Biochemist: The target is a type II toxin-antitoxin system RelE/ParE family toxin from Cytophagales.

Target sequence: MTDIYFSQEAEQQLEEIVNYLSENWSEQVKINFLALLADKLQLIVQMPEMYRRSEKREGLRECVLNRQTVLYYKTTPDSIEVVALLSARRGPDE

Starting nanobody: QVQLVESGGGLVQAGGSLRLSCAASGRTFSIRTMGWFRQAPGKEREFVAAISIRVGMTYYADSVKGRFTISRDNAKNTVYLQMNSLKPEDTAVYYCAAADELLFRFSVSSMDYWGQGTQVTVSS

In silico complex, binder last:
């Protein structure tokens, strides 16, 4: 049975995203995001290697959650670690 | 050095409701996940519901979805389990549990702290 957990950095990033959504959008937008995250994590547990390896972050795989957020994780035989939740935009200045 | 104390158990008729409380004390700032497990006579302890303390993500066993609701009061270091539409098969000792990690999968072995349990009995 494969364990899945968040690194301290990933937990902090998730907390920041959730707070941003709640404060700047709505509770429903936050709820929708958390549901999307849960769905993607379930897929990763079922098929840890389904998402591509990251070219930019060696040793990690990347799962696009939505237009704004990419989830980075790594796998070992016994576990899955969510390493980061980062902006999908590498974005030019506005 | 975390202590968990459950309350709110009791006897209730089928179709009724109960609300369980679990208060955490001690070094509570390390807690990232709190939740509920239950153990019926002759069965293994099984997951019921959990909530992430900082993020507010909730998780439910399939057998209780739509009937049970977990919530938190971070100011009091307390989580609640509202149990509605109770059935005789919900009869069990309910245990509060907590972990120092943000968890996505919930098993007895993944939890770091346990309460002593509170009995819930649902009569037909």
């Amino acid at each position: 049975m494969t364990d899945i957990y968040f690194s301290q950095e990933a937990e902090q990033q998730l907390e920041e995203i959730v707070n941003y959504l709640s404060e700047n959008w709505s509770e429903q937008v936050k709820i929708n995001f958390l549901a999307l995250l849960a769905d993607k994590l379930q897929l990763i547990v079922q098929m840890p290697e389904m998402y591509r390896r990251s070219e930019k972050r060696e040793g990690l795989r990347e799962c696009v959650l939505n237009r704004q957020t990419v989830l980075y994780y790594k796998t070992t035989p016994d576990s899955i670690e969510v390493v980061a939740l980062l902006s999908a935009r590498r974005g030019p200045d506005e | 050095q975390v202590q968990l104390v459950e309350s709110g158990g009791g006897l209730v008729q089928a179709g009724g409701s109960l609300r369980l409380s679990c208060a955490a004390s001690g070094r509570t700032f390390s807690i990232r996940t709190m939740g509920w497990f239950r153990q019926a006579p002759g069965k293994e302890r099984e997951f019921v519901a959990a909530i992430s303390i900082r993020v507010g993500m909730t998780y439910y066993a399939d057998s209780v979805k739509g009937r049970f609701t977990i919530s938190r009061d971070n100011a009091k270091n307390t989580v609640y389990l509202q149990m509605n539409s109770l059935k005789p098969e919900d009869t069990a000792v309910y245990y509060c549990a907590a972990a120092d990690e943000l968890l996505f999968r919930f098993s007895v072995s993944s939890m770091d702290y346990w309460g002593q349990g509170t009995q819930v009995t649902v009569s037909s």

Structural biologist: Every structure and outcome here is a computed prediction, with no experimental confirmation.

Biochemist: The first round is Met57→Arg in the nanobody's CDR2, numbering sequentially along each chain. The starting design has no reliable pose, so the methionine has no known partners. Does this improve binding, or is it a liability?

Structural biologist: It's a predicted liability. The variant can't be placed reliably either, so contacts offer no explanation. The starting design remains the incumbent.

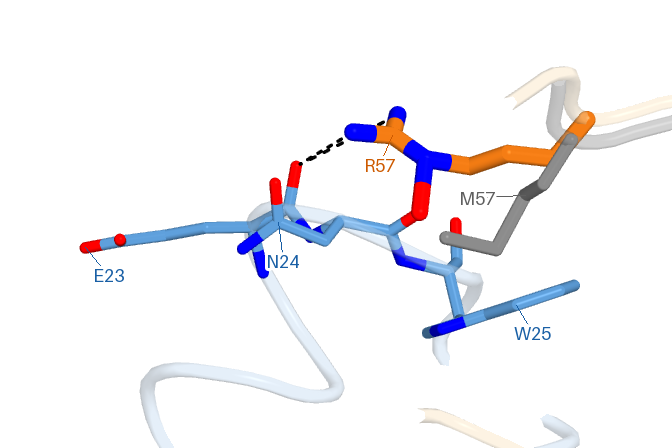
Met57→Arg near target Glu23, Asn24 and Trp25, with the earlier binder overlaid on the variant's pose; old side chains are gray, new ones orange and target residues blue. Here and below, any dashes link polar atoms that lie close in one sampled model; the text goes by what most predictions agree on, which may be fewer bonds.

Biochemist: What happens to binding with Glu101→Arg in CDR3, where the glutamate's partners are also unknown?

Structural biologist: It likely goes up, and this becomes the incumbent. A credible pose appears, with Arg101 against Tyr5 on a target strand. Arginine can lie along an aromatic ring, and reversing the charge may also suit this acidic region.

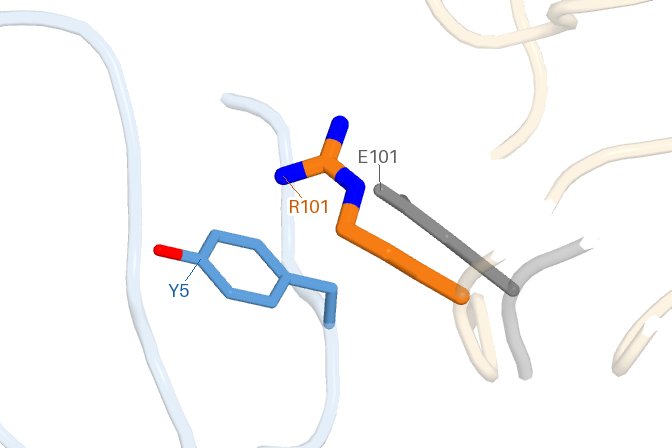
Glu101→Arg beside target Tyr5.

Biochemist: The nanobody's Arg105, in CDR3, rests against target Met1, Ile4 and Val45. After Arg105→Ser, does binding go down?

Structural biologist: No, it's predicted to go up, so serine is carried forward. Both its backbone and its side chain hydrogen-bond to the backbone of target Ile4. A small polar residue probably lets the loop approach the strand's edge more closely.

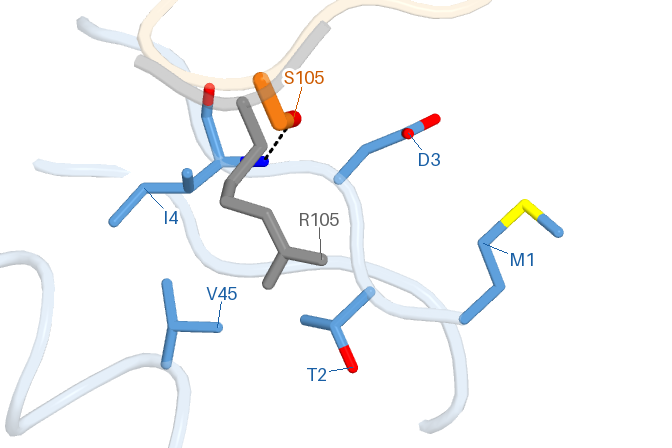
Arg105→Ser with target Met1, Asp3, Ile4 and Val45.

Biochemist: In CDR1, Arg32 lies against target Glu11 and forms a salt bridge with it. Would Arg32→Tyr help or hurt?

Structural biologist: Hurt badly, in the prediction, and the pose becomes uncertain. Tyrosine cannot replace the positive charge, which suggests that the salt bridge helps position the nanobody on this helix.

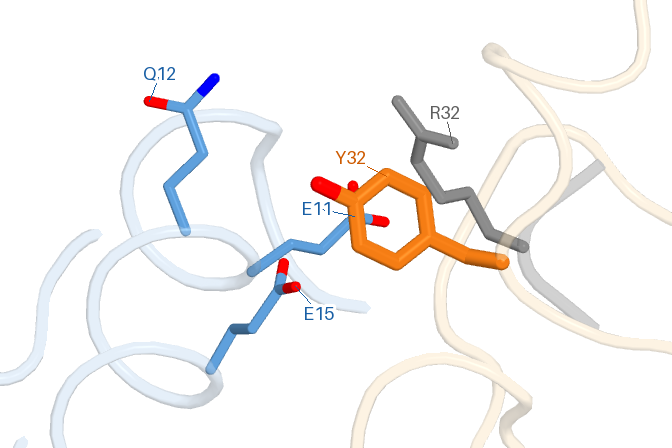
Arg32→Tyr near target Glu11, Gln12 and Glu15.

Biochemist: Val55 in CDR2 touches Leu14 and Leu34 on the target's helices. Does Val55→Ile show enhanced affinity over the incumbent?

Structural biologist: Yes, predicted affinity is enhanced, and it takes over. Isoleucine keeps both leucines and also reaches target Glu15. Its extra carbon probably fills this hydrophobic patch better while preserving valine's branching near the backbone.

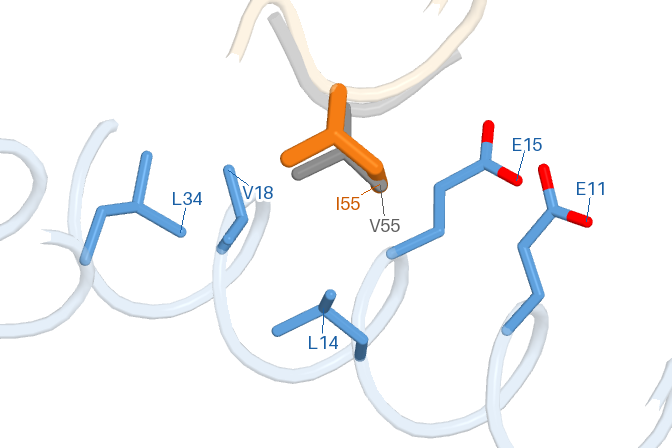
Val55→Ile among target Leu14, Glu15 and Leu34.

Biochemist: The nanobody's Met57 now sits against target Leu34. Is Met57→Leu an improvement or a liability?

Structural biologist: A liability, by the prediction, so methionine stays. Leucine touches the same Leu34, and the contacts don't explain the difference.

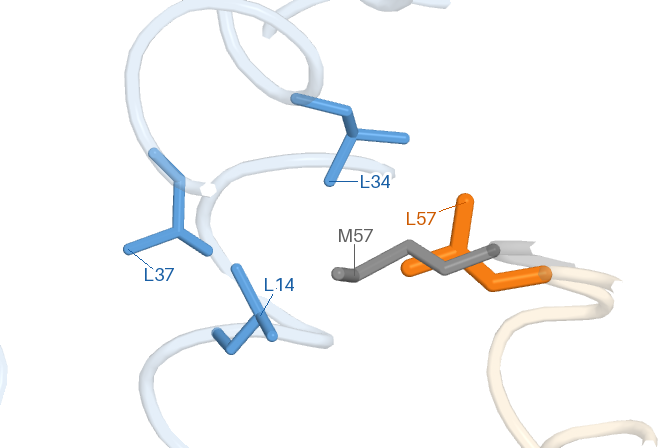
Met57→Leu with target Leu14, Leu34 and Leu37.

Biochemist: Phe106 in CDR3 makes no consistent contact with the target. What happens to binding with Phe106→Gly?

Structural biologist: It likely rises sharply, giving a new incumbent. Glycine only grazes target Met1 and Asp3, but the interface shifts. The nanobody's Met57 leaves Leu34 for Leu37, Ala38 and Leu41, while its Ser105 gives up the hydrogen bonds to Ile4. I infer that removing the ring and freeing the backbone lets the nanobody settle better.

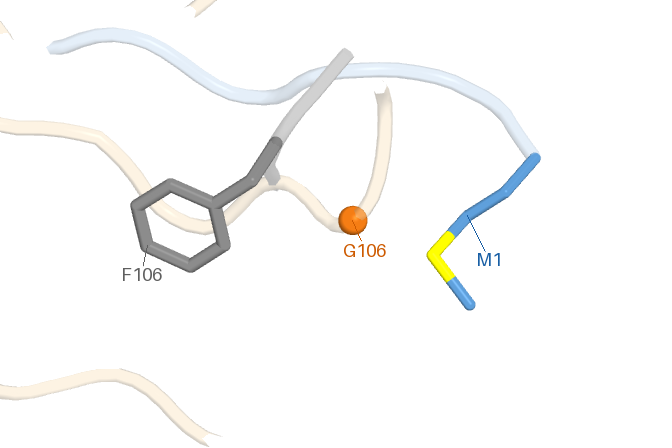
Phe106→Gly near target Met1.

Biochemist: With Met57 now against target Leu37, Ala38 and Leu41, does binding go down after Met57→Leu in this background?

Structural biologist: No, it's predicted to stay about level, and the incumbent stands. Leucine keeps Leu37 and Ala38 and trades Leu41 for Leu34, apparently an even exchange. The same mutation can fare differently once its surroundings move.

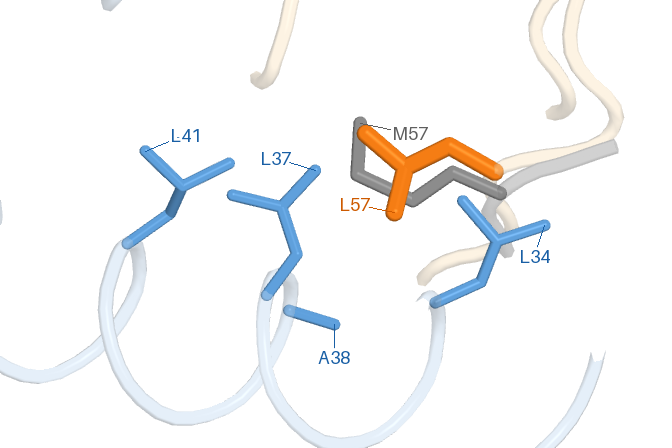
Met57→Leu with target Leu34, Leu37, Ala38 and Leu41.

Biochemist: Arg54 in CDR2 leans on target Glu15 and makes a salt bridge to it. Would Arg54→Phe help or hurt?

Structural biologist: It's expected to hurt. Phenylalanine finds no lasting partner. The nanobody's framework Arg72 also moves away from the like charge of target Lys30, but any relief there seems too small to offset the lost salt bridge.

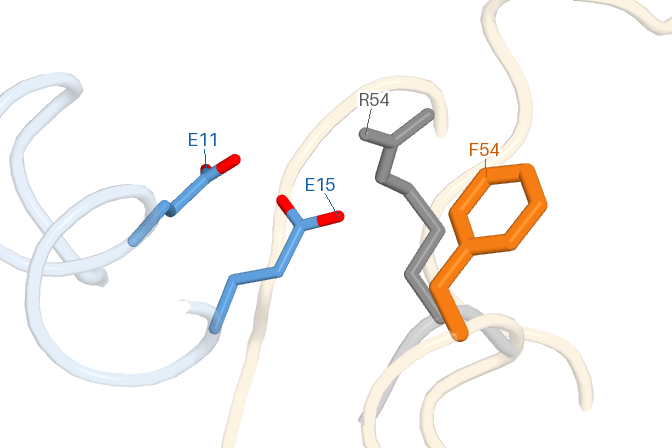
Arg54→Phe near target Glu11 and Glu15.

Biochemist: In the incumbent, Ser105 touches target Asp3 and hydrogen-bonds to it. Does Ser105→Asn enhance affinity?

Structural biologist: No, computed affinity is diminished. Asparagine still touches Asp3, but its hydrogen bonds go to the backbone of target Thr2 and Ile4. The nanobody's Met57 meanwhile loses Ala38 and Leu41 and gains Phe6. The larger side chain may pull the binder out of its better position.

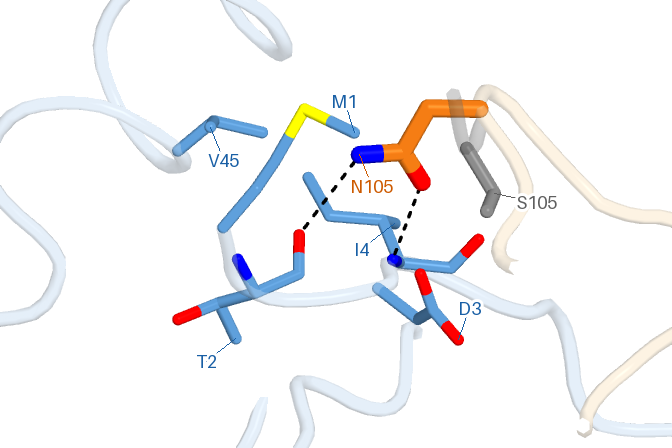
Ser105→Asn with target Thr2, Asp3 and Ile4.

Biochemist: The nanobody's Gly106 just brushes target Met1 and Asp3. Does Gly106→Val improve binding, or is it a liability?

Structural biologist: It's a modelled liability. Valine only skims Asp3. The neighboring Ser105 loses Asp3 and moves onto target Val45, though Ser107 gains a backbone hydrogen bond to Asp3. Since phenylalanine also trails glycine here, the loop probably needs flexibility or room.

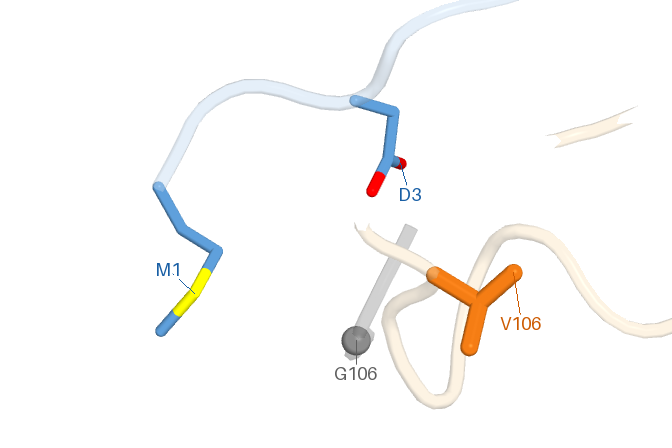
Gly106→Val near target Met1 and Asp3.

Biochemist: Phe104 in CDR3 pairs its backbone with target Ile4 and nestles among Ile4, Ala38, Leu41, Gln42 and Val45. What happens with Phe104→His?

Structural biologist: Binding likely goes down. The backbone hydrogen bond survives, but histidine reaches only Ile4 and Leu41. A smaller, more polar ring seems a poorer match for this largely hydrophobic pocket between strand and helix.

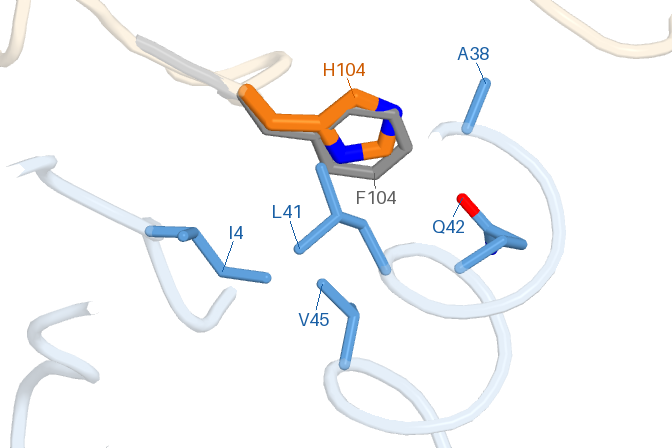
Phe104→His among target Ile4, Ala38, Leu41, Gln42 and Val45.

Biochemist: Ser107 in CDR3 hydrogen-bonds to target Asp3. After Ser107→Pro, does binding go down?

Structural biologist: Yes, the predicted drop is large. Proline touches Met1 and Asp3 but cannot donate a hydrogen bond. Elsewhere, the nanobody's Phe104 loses Val45, Arg54 loses its packing on Glu15, and Arg72 moves from Lys30. The rigid ring may distort the loop enough to tilt the whole binder.

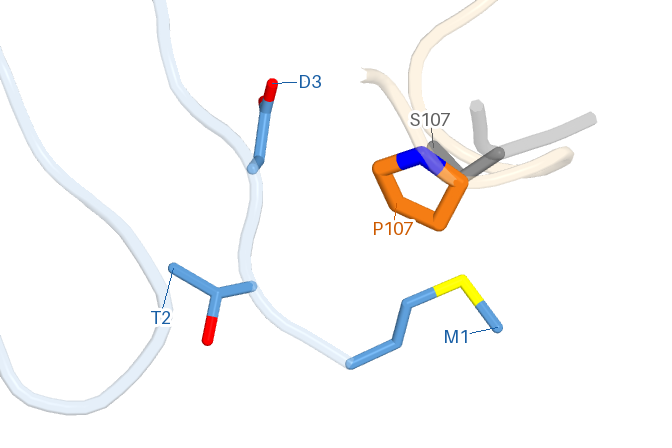
Ser107→Pro with target Met1, Thr2 and Asp3.

Biochemist: The nanobody's Ile55 contacts target Leu14, Glu15 and Leu34. Would Ile55→Asp help or hurt?

Structural biologist: The prediction says it hurts severely, and no dependable pose remains. Aspartate would put a negative charge against leucines and beside a glutamate, probably incurring both a burial penalty and repulsion.

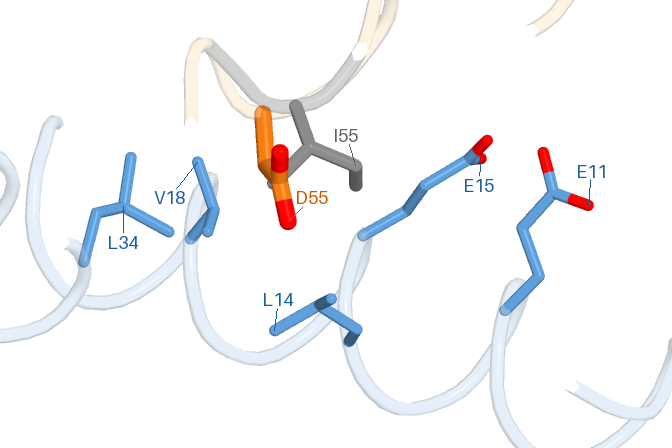
Ile55→Asp near target Leu14, Glu15 and Leu34, with the variant overlaid on the earlier design's pose.

Biochemist: Back to Arg54 and its salt bridge with target Glu15. Does Arg54→Glu show enhanced affinity over the incumbent?

Structural biologist: No, predicted affinity is greatly diminished. The nanobody adopts a different pose, with Glu54 paired to target Lys30. Repulsion from Glu15 plausibly drives that move, and a new salt bridge doesn't make up for it.

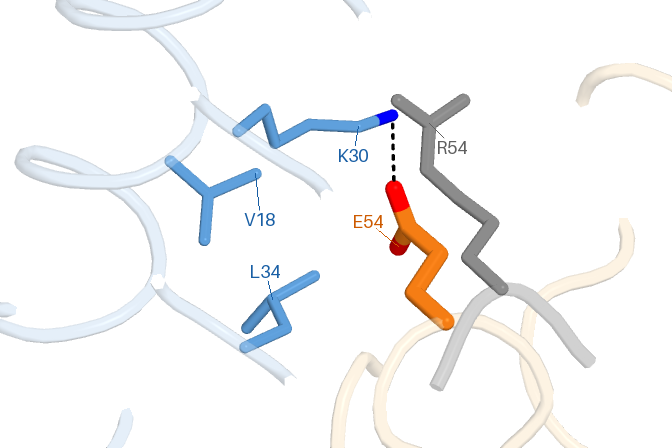
Arg54→Glu near target Val18, Lys30 and Leu34, with the earlier binder overlaid on the variant's pose.

Biochemist: What about Phe104→Ser, replacing the ring in the pocket between target Ile4 and the helix carrying Leu41? Improvement or liability?

Structural biologist: A major predicted liability. Serine keeps the backbone bond but touches only Ile4, and the nanobody's Met57 slips from Ala38 and Leu41 to Phe6 and Leu34. Serine costs more than histidine, which suggests that filling the pocket matters beyond the backbone pairing.

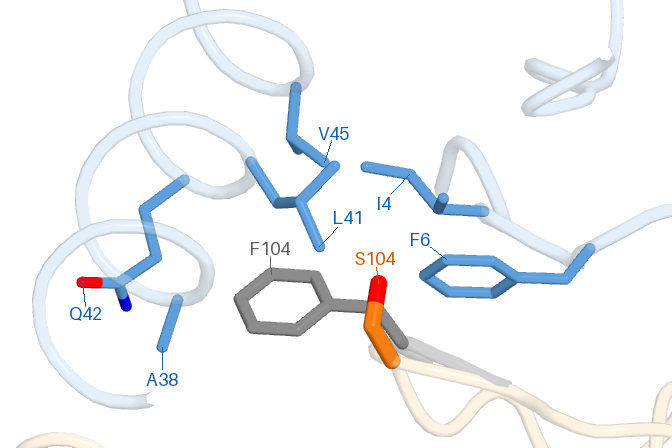
Phe104→Ser among target Ile4, Phe6, Ala38, Leu41 and Val45.

Biochemist: Leu103 in CDR3 lies against target Tyr5. What happens to binding with Leu103→Phe?

Structural biologist: It likely falls steeply. Phenylalanine still touches Tyr5, and the nanobody's Ser110 even gains a hydrogen bond to target Asp3, so the contacts don't account for the loss. The ring may simply fit poorly beside the paired strands.

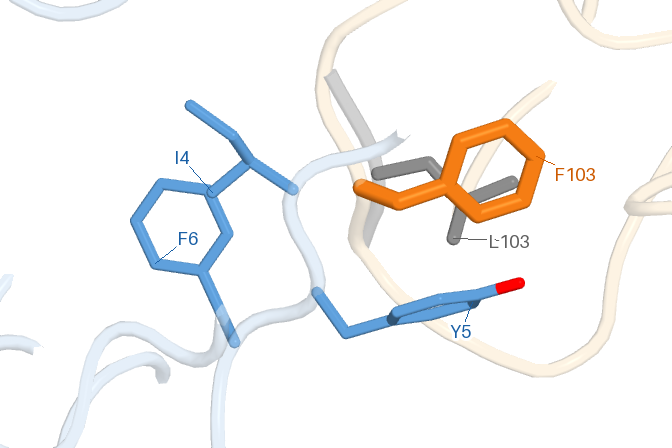
Leu103→Phe with target Ile4, Tyr5 and Phe6.

Biochemist: Take Ile55 again, against target Leu14, Glu15 and Leu34. Does binding go down after Ile55→Leu?

Structural biologist: Yes, it's computed to go down. Leucine keeps Leu14 and Glu15 but swaps Leu34 for Val18. The nanobody's Met57 picks up Leu34, and Arg54 stops packing against Glu15. These residues are isomers, so shape seems to count as well as hydrophobicity.

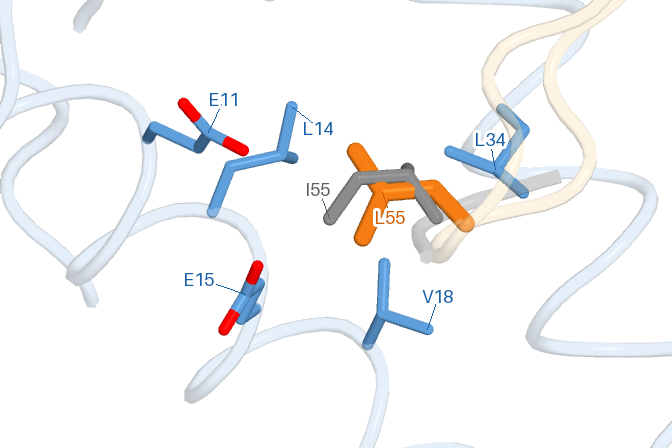
Ile55→Leu among target Leu14, Glu15, Val18 and Leu34.

Biochemist: Would Ser105→Tyr help or hurt, given the serine's hydrogen bond to target Asp3?

Structural biologist: Hurt, according to the prediction. Tyrosine leaves Asp3 for target Met1 and Val45, while the nanobody's Ser107 gains a backbone bond to Asp3. Arginine touches Met1 and Val45 too and also trails serine, so small and polar appears to suit this position.

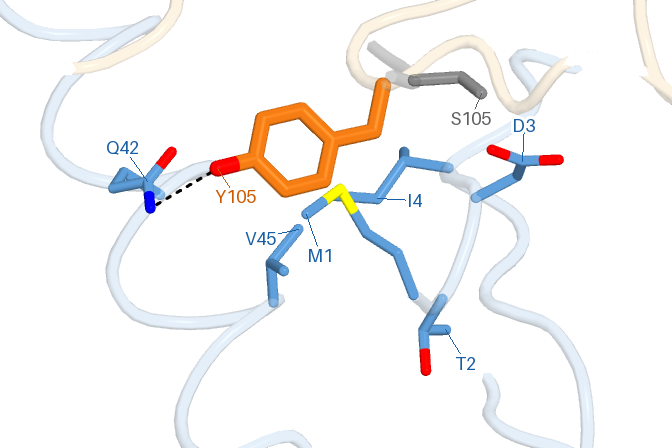
Ser105→Tyr with target Met1, Asp3 and Val45.

Biochemist: Which design is best overall?

Structural biologist: The one carrying Val55→Ile, Glu101→Arg, Arg105→Ser and Phe106→Gly. It has a confidently modelled interface and is predicted to bind far better than the starting design.

Final sequence: QVQLVESGGGLVQAGGSLRLSCAASGRTFSIRTMGWFRQAPGKEREFVAAISIRIGMTYYADSVKGRFTISRDNAKNTVYLQMNSLKPEDTAVYYCAAADRLLFSGSVSSMDYWGQGTQVTVSS

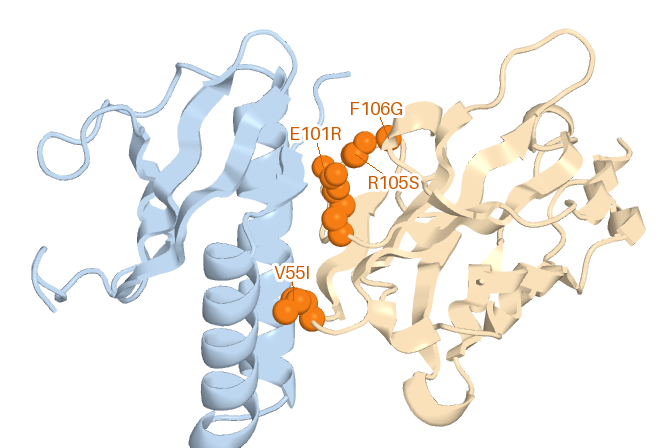
The final complex, with the target pale blue, the nanobody pale orange and side chains that differ from the start as orange spheres.

Biochemist: What does this target want from a binder?

Structural biologist: The predictions favor a CDR3 running along the target's strand, with the backbones of Leu102 and Phe104 hydrogen-bonded to target Phe6 and Ile4. Phe104 supplies a large hydrophobic ring for the adjoining pocket, while Arg101 and Leu103 cover target Tyr5. After that, the loop does best with small residues: serines at 105 and 107 to bond with target Asp3, and glycine between them.

On the helices, the predictions favor positive charges at nanobody positions 32 and 54, facing target Glu11 and Glu15. They prefer isoleucine at 55, against target Leu14 and Leu34, and a hydrophobic residue at 57, where leucine matches methionine only in the later background.

They disfavor removing either of those positive charges, putting an acid at 54 or 55, shrinking Phe104, adding bulk at 103, 105 or 106, and placing proline at 107.